Engineer: The target is HPr, a phosphocarrier protein from Bacillota. The site spans strands, adjoining loops and part of a helix.

Target sequence: MIEKTVKIENELGLHARPAALFVRECSKYKSEIYLKKNDFQINAKSIMGIMAMGISEGDEVEIIVDGPDEERAMSEIVKVLEEL

Starting antibody Fv: VH: EVQLQESGPSLVKPSQTLSLTCSVTGDSVTSIAWSWIRKFPGNKLEYMGYIDDKGKAKYHPSLKSRISITRDTSKNQHYLQLSSVTTEDTATYYCANGSLKYWGEGTLVTVSA VL: DIVLTQSPATLSVTPGDSVSLSCRASQSILKELHWYQQKSHESPRLLIKYASKLESGIPSRFSGSGSGTDFTLSINSVETEDFGMYFCQQAHVPLYTFGGGTKLEIK

Here is the predicted structure of the unmutated complex.
């Protein structure tokens, strides 16, 4: 299991298209992937959960990845978040 | 350790406003979200809403017109107000953290004439 | 709202029995399901996170399983301190919801 805190710099946050792109990337991996904010932890492979979390530009979120491909998954999903 | 304590009146008359305080120790009221939950007679639990780290609240739709969750950062407290109460609002009220791991002791509020 | 249906409503057992409690969700919640115990005059206590992850300090006779819509809490060899209410809670989407509960009582 690996954890990393990132700041969301995309001006749309994780809403609409950025959310869909992020969920699609997370869904490629076998690992369990969660976002945590405000002590709420939601499944990053769920578009409903991501949208309900209400992640805006400037928010800091913790990424939690646990599974057989966790290192590759963390590396790639962080890159997706930076490129949004 | 995070500790939560509810306080407020145990008896409220119908049509009045129920007002409760949650005192937080071991963490800041601004560090995470804080939740209110109630348990009705008959053991049904209802998640009422939360206040986030920025002080913005979100409420269960069924309570939206009657509920207010606020905070006082200097006292490290957050508050529940429920207006226009009826006997159906009789319940044990709990405050908890966002993940619902830490709960207060709960306070029974009876709504009766 | 995501509706959680717990069954049975009441389960009467003798200490030493092994039991299973059911929670069914109205839509898939993946593994985002928590289990709580509540004894008389106490606050709810978190037992299981994310369907199967045992909370720190909870006895190993408790276990959870399931994903999607069907979840089970199992207690291997019930002890006298285990009697009380058990609730499931969906952790998939905030504003969370709870099941109606199962009362575990002595036969």
């Amino acid at each position: 299991m690996i954890e990393k805190t990132v700041k969301i710099e995309n001006e749309l946050g994780l809403h609409a298209r950025p959310a869909a792109l992020f969920v699609r990337e997370c869904s490629k991996y076998k690992s369990e992937i969660y976002l945590k904010k405000n002590d709420f932890q939601i499944n990053a492979k769920s578009i409903m959960g991501i949208m309900a979390m209400g992640i805006s530009e400037g928010d800091e979120v913790e990424i939690i990845v646990d599974g057989p491909d966790e290192e590759r998954a963390m590396s790639e999903i962080v890159k997706v978040l930076e490129e949004l | 350790e995070v500790q939560l304590q509810e306080s407020g009146p145990s008896l409220v008359k119908p049509s009045q406003t129920l007002s409760l305080t949650c005192s937080v120790t071991g963490d800041s009221v601004t560090s995470i979200a804080w939740s209110w939950i109630r348990k009705f007679p008959g053991n049904k639990l209802e998640y009422m809403g939360y206040i986030d780290d920025k002080g913005k609240a979100k409420y269960h739709p069924s309570l939206k017109s009657r509920i207010s969750i606020t905070r006082d950062t200097s006292k490290n407290q957050h508050y529940l107000q429920l207006s226009s109460v009826t006997t159906e609002d009789t319940a044990t009220y709990y405050c908890a953290n966002g993940s619902l791991k830490y709960w207060g002791e709960g306070t029974l509020v009876t709504v009766s004439a | 709202d995501i509706v959680l249906t717990q069954s049975p409503a009441t389960l009467s057992v003798t200490p030493g029995d092994s039991v299973s409690l059911s929670c069914r969700a109205s839509q898939s919640i993946l593994k985002e399901l928590h289990w709580y115990q509540q004894k008389s005059h106490e606050s709810p206590r978190l037992l299981i996170k994310y369907a199967s992850k045992l909370e720190s300090g909870i006895p190993s006779r408790f276990s959870g399983s399931g994903s999607g819509t069907d979840f089970t809490l199992s207690i291997n060899s019930v002890e006298t301190e285990d009697f009380g209410m058990y609730f499931c809670q969906q952790a998939h989407v905030p504003l969370y919801t709870f099941g109606g509960g199962t009362k575990l009582e002595i036969k």

Analyst: Every structure and outcome here is a computational prediction, with no assay behind it. HC and LC mark the binder's heavy and light chains, each numbered sequentially.

Engineer: Does the opening mutation, LC Glu32Lys, weaken the interaction?

Analyst: Yes, the predicted interaction is far weaker. In CDR-L1, the glutamate hydrogen-bonds to and rests against target Tyr34 and Asn43. With lysine, no reliable pose emerges, perhaps because its side chain cannot accept hydrogen bonds.

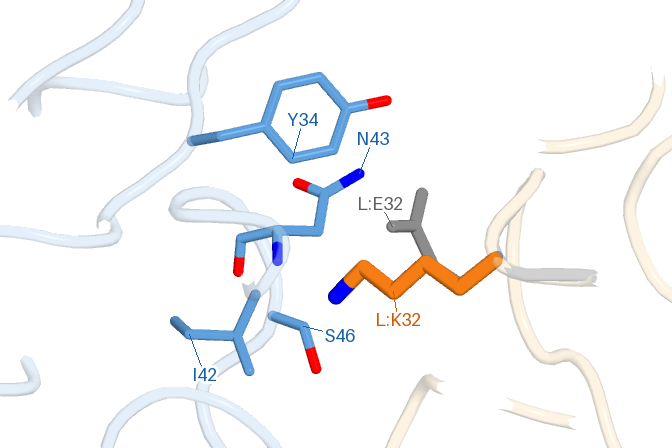
LC Glu32Lys overlaid on the earlier pose, with the old side chain gray, the new orange, and target Tyr34, Ile42, Asn43 and Ser46 blue. These views use one predicted model apiece and draw its polar contacts as dashes; the description keeps to bonds found in a majority of the models.

Engineer: With HC Gly98Asn, would the binder hold on more firmly?

Analyst: No, much less firmly, by prediction. This CDR-H3 glycine just grazes target Asn38, Asp39 and Phe40, and the variant cannot be placed with confidence. There may be no room for a side chain, or the loop may need glycine's backbone freedom.

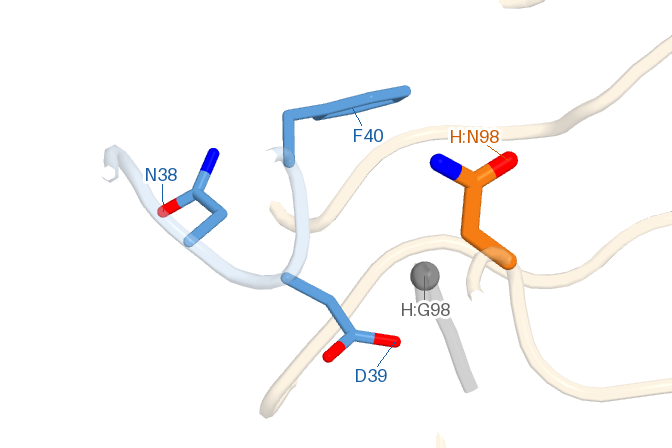
HC Gly98Asn beside target Asn38, Asp39 and Phe40.

Engineer: After HC Ile32Gly, does it bind more or less avidly?

Analyst: Less avidly, the prediction suggests. The CDR-H1 isoleucine lies against target Asn38 and Asp39, which glycine hardly reaches. HC Ala33, Asn97 and Ser99 also lose hydrogen bonds to that loop, so the side chain probably helps seat it.

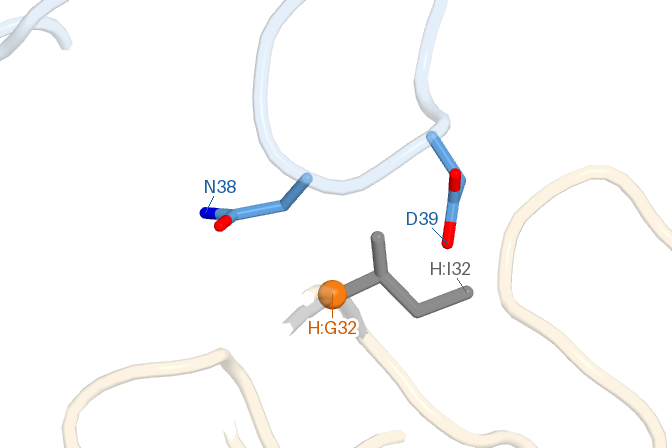
HC Ile32Gly beside target Asn38 and Asp39.

Engineer: How do HC Gly98Leu and LC Lys31Gly together affect the bound state?

Analyst: The modelled bound state is greatly destabilised, with no dependable pose. Leucine adds bulk beside the target's Asn38 loop, while LC position 31 loses a lysine that brushes target Glu32. Replacing HC Gly98 may be enough, but this round cannot separate the two.

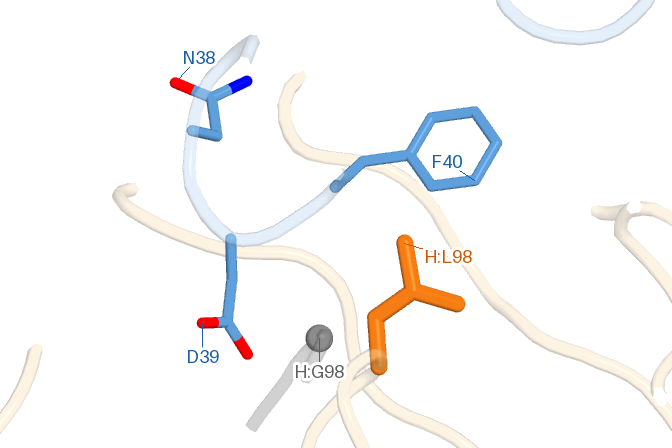
HC Gly98Leu beside target Asn38, Asp39 and Phe40.

Engineer: Does HC Ile32Thr weaken the interaction?

Analyst: No, predicted binding is essentially unaffected. Threonine gives up packing on target Asn38 but hydrogen-bonds to Asp39, while HC Ala33, Asp53 and Ser99 lose hydrogen bonds to the same loop. The changes seem to cancel, and isoleucine stays.

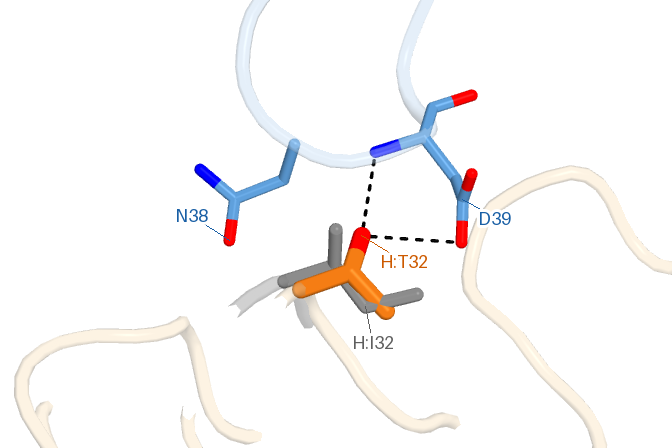
HC Ile32Thr beside target Asn38 and Asp39.

Engineer: Would HC Tyr50Asp with LC Lys53Leu give a firmer hold?

Analyst: No, a far looser one is expected, and the pose is uncertain. The CDR-H2 tyrosine leans on target Phe40, whereas the LC lysine only skims target Glu32. Swapping an aromatic partner for a charge seems the likelier cost, though neither mutation is tested alone.

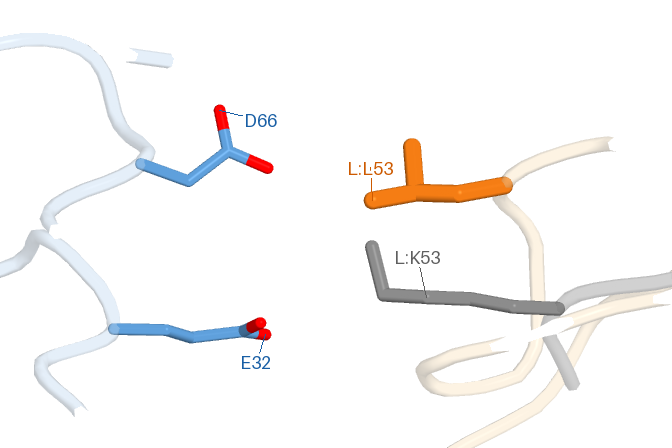
LC Lys53Leu with target Glu32 and Asp66.

Engineer: After HC Asn97Ser and HC Gly98Asp, is binding more or less avid?

Analyst: Far less avid, as computed, with no convincing placement. HC Asn97 hydrogen-bonds to target Asp39. Serine may fall short of it, and the new aspartate could both crowd and repel that acid.

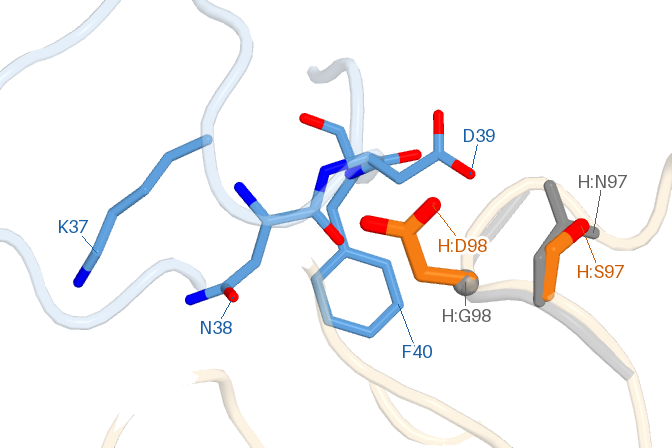
HC Asn97Ser and Gly98Asp overlaid on the earlier pose, with target Lys37 through Phe40.

Engineer: How would you characterise the impact of HC Asp53Gln with HC Ser99Tyr?

Analyst: The predicted complex is strongly destabilised, and its geometry is unresolved. HC Asp53 hydrogen-bonds to target Asn38, and HC Ser99 to target Asp39, through backbone and side chain alike. Either larger replacement could spoil that close fit.

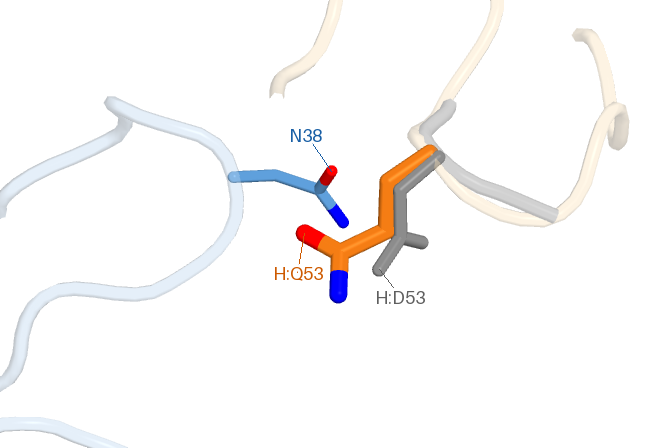
HC Asp53Gln overlaid on the earlier pose, with target Asn38.

Engineer: Do HC Ala33Val and HC Ser99Gly weaken the interaction?

Analyst: Yes, severely, in the prediction, leaving no trustworthy pose. HC Ala33 nestles against target Asn38 and Phe40, with its backbone bonded to Asn38. Branched valine might push that loop away, while glycine removes the hydroxyl that bonds to target Asp39. Either could be responsible.

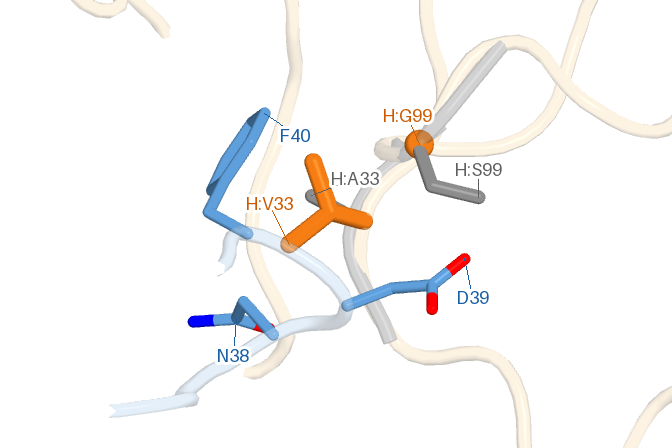
HC Ala33Val and Ser99Gly overlaid on the earlier pose, with target Asn38, Asp39 and Phe40.

Engineer: With HC Gly98Ile and LC Pro94Arg, would it hold more firmly?

Analyst: No, the computed hold is far weaker, with no clear docking arrangement. The CDR-L3 proline sits against target Phe40 and Ile42, a nonpolar patch unlikely to welcome arginine. Yet every round replacing HC Gly98 fares badly, so arginine's share is unknown.

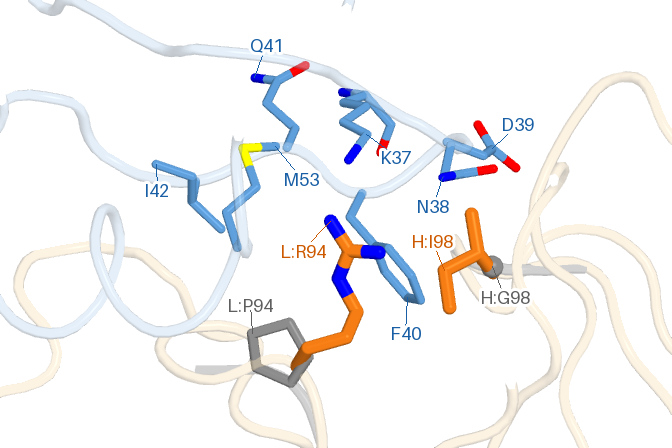
LC Pro94Arg and HC Gly98Ile overlaid on the earlier pose, with target Lys37 through Ile42 and Met53.

Engineer: After LC Val93Ile, does it bind more or less avidly?

Analyst: Apparently neither; predicted binding looks unchanged. Both side chains meet target Met48, and LC Glu32 loses its packing against target Tyr34. The extra carbon seems to add little, so the starting design remains the running best.

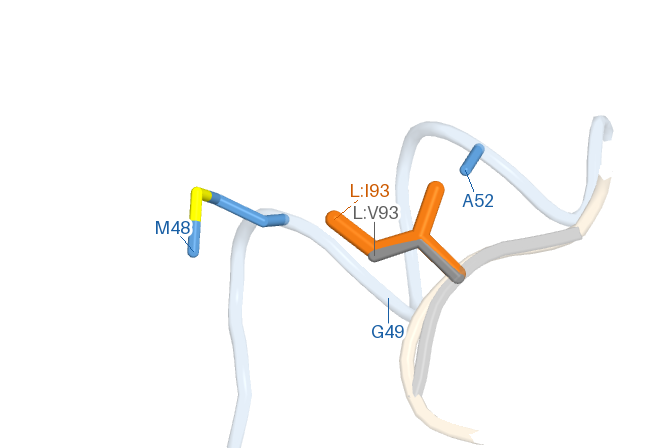
LC Val93Ile beside target Met48, Gly49 and Ala52.

Engineer: What does LC Tyr50Lys do to the bound state?

Analyst: The modelled bound state is stabilised, making this the running best. The CDR-L2 tyrosine lies against target Tyr34 and Gln41 and hydrogen-bonds to the latter. Lysine keeps only the Tyr34 contact, but LC Lys31 now forms a salt bridge with target Glu32. The benefit may therefore be indirect, with the slimmer side chain letting those charges meet.

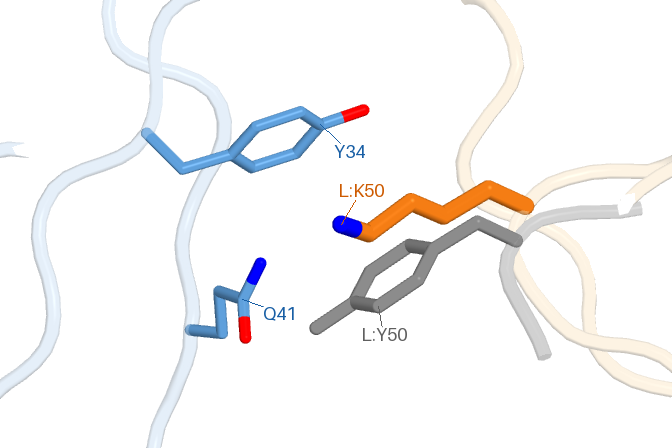
LC Tyr50Lys beside target Tyr34 and Gln41.

Engineer: On that background, does LC Tyr96Phe weaken the interaction?

Analyst: No, the predicted interaction tightens, and the mutation is carried forward. Both rings rest on target Phe40, so the contacts do not explain the gain. Possibly it helps to remove a hydroxyl from nonpolar surroundings.

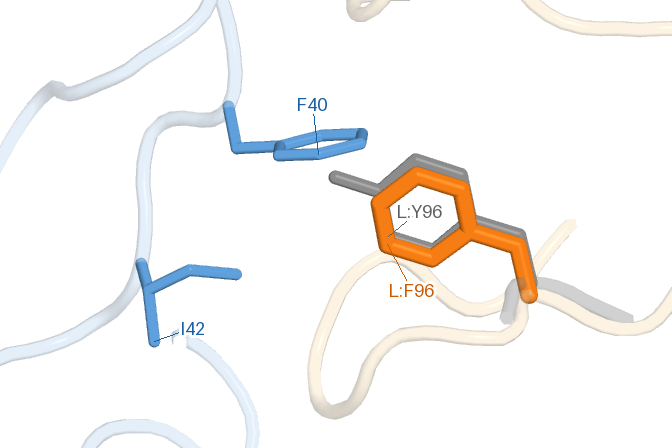
LC Tyr96Phe beside target Phe40 and Ile42.

Engineer: Would adding HC Ile32Arg and LC Leu30Tyr make the hold firmer?

Analyst: No, it is predicted to be less firm than the running best. Arginine makes a salt bridge with target Asp39 but leaves Asn38, and HC Ala33 and Ser99 lose backbone hydrogen bonds there. LC position 30 shifts from target Asn43 to Ser46. The salt bridge may not repay the disturbed loop, though tyrosine could also contribute.

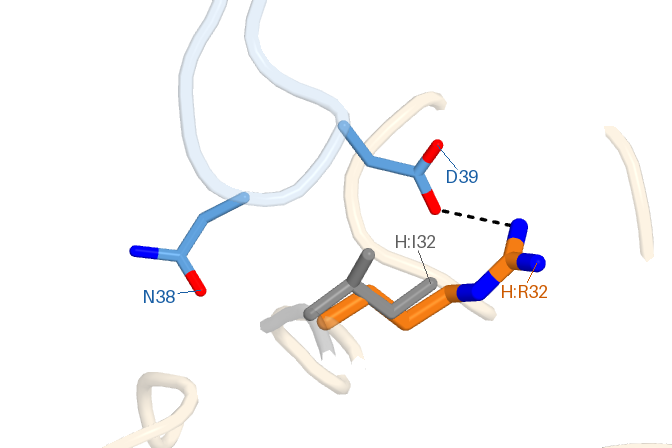
HC Ile32Arg beside target Asn38 and Asp39.

Engineer: After HC Asp52Leu, is binding more or less avid?

Analyst: Less avid, the modelling suggests. The CDR-H2 aspartate scarcely meets target Asn38, whereas leucine presses on Lys37, Asn38 and Phe40, and HC Lys56 and Lys58 gain bonds to the target backbone. However, target Asn38 loses packing from HC Ile32 and a hydrogen bond from HC Ala33, and the salt bridge from HC Lys54 to target Asp59 breaks. The added bulk seems to displace more useful contacts.

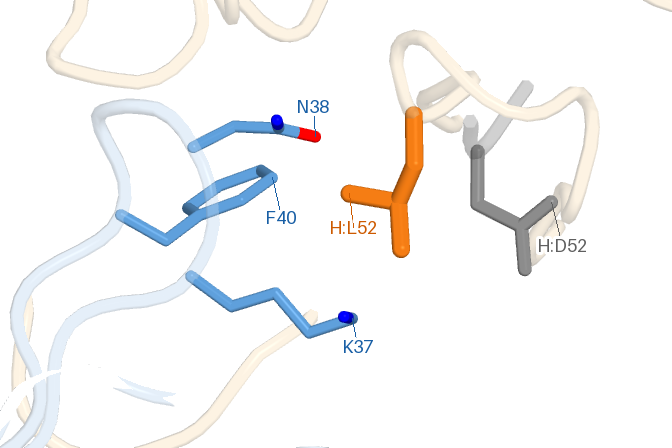
HC Asp52Leu beside target Lys37, Asn38 and Phe40.

Engineer: How would you characterise the effect of LC Leu30Phe with LC His92Asp?

Analyst: The computed bound state is stabilised, and both join the running best. LC position 30 trades target Asn43 for packing against Lys45 and Ser46. Aspartate loses histidine's packing but keeps a hydrogen bond to target Ser46, and its charge may suit nearby Lys45. LC Val93 gains target Gly49 and LC Phe96 gains target Ile42, while HC Ile32 leaves target Asn38. Neither mutation can take the credit alone.

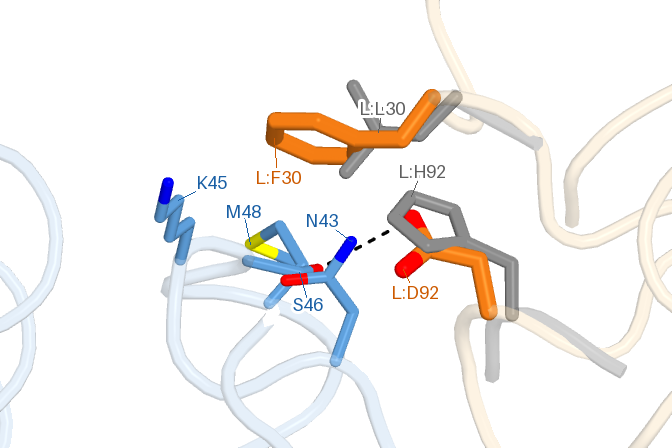
LC Leu30Phe and His92Asp with target Asn43, Lys45, Ser46 and Met48.

Engineer: Does LC Pro94Asn weaken the interaction?

Analyst: No, predicted binding is about the same, so proline stays. Asparagine touches target Phe40 in place of Ile42. HC contacts with target Asn38 and Asp39 are reshuffled with some gains, while LC Val93 and Phe96 lose their new packing. It looks like an even trade.

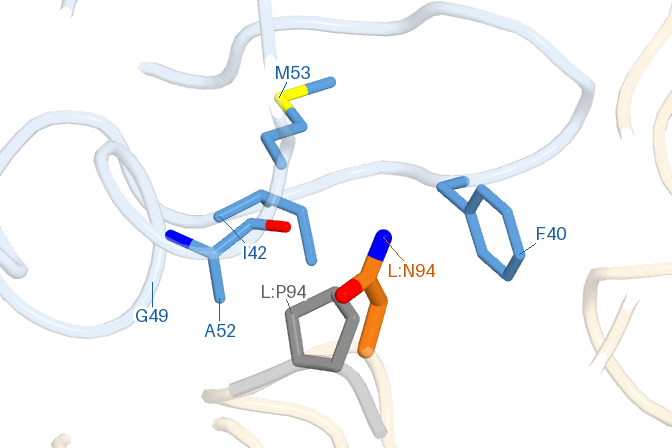
LC Pro94Asn with target Phe40, Ile42, Gly49, Ala52 and Met53.

Engineer: Which design is best overall?

Analyst: The one carrying LC Leu30Phe, Tyr50Lys, His92Asp and Tyr96Phe, with HC unchanged. Its predicted binding is far better than at the start, and its interface is modelled with confidence.

Final sequence: VH: EVQLQESGPSLVKPSQTLSLTCSVTGDSVTSIAWSWIRKFPGNKLEYMGYIDDKGKAKYHPSLKSRISITRDTSKNQHYLQLSSVTTEDTATYYCANGSLKYWGEGTLVTVSA VL: DIVLTQSPATLSVTPGDSVSLSCRASQSIFKELHWYQQKSHESPRLLIKKASKLESGIPSRFSGSGSGTDFTLSINSVETEDFGMYFCQQADVPLFTFGGGTKLEIK

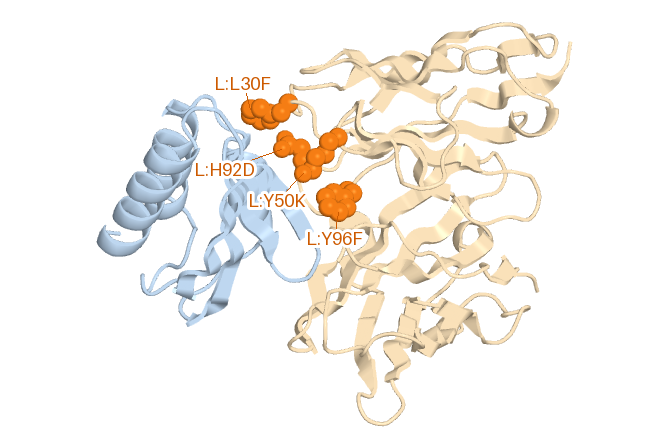
The final complex, with the target pale blue, the binder pale orange and the changed side chains as orange spheres.

Engineer: What does this target want from a binder?

Analyst: The predictions favor a close, hydrogen-bonded grip on target Asn38 and Asp39, using small HC Ala33, Gly98 and Ser99, polar HC Asp53 and Asn97, and isoleucine or threonine at HC position 32. Around target Phe40 they favor aromatic HC Tyr50 and LC Phe96.

Elsewhere they favor LC Glu32 bonding to target Tyr34 and Asn43, LC Lys50 on target Tyr34, LC Lys31 facing target Glu32, and the pair LC Phe30 and Asp92 at target Ser46. LC position 93 accepts valine or isoleucine, and 94 proline or asparagine.

They argue against replacing HC Gly98, reversing the charge of LC Glu32, stripping HC position 32 of its side chain, or adding bulk that gains contacts at the expense of backbone hydrogen bonds to the target's Asn38 loop.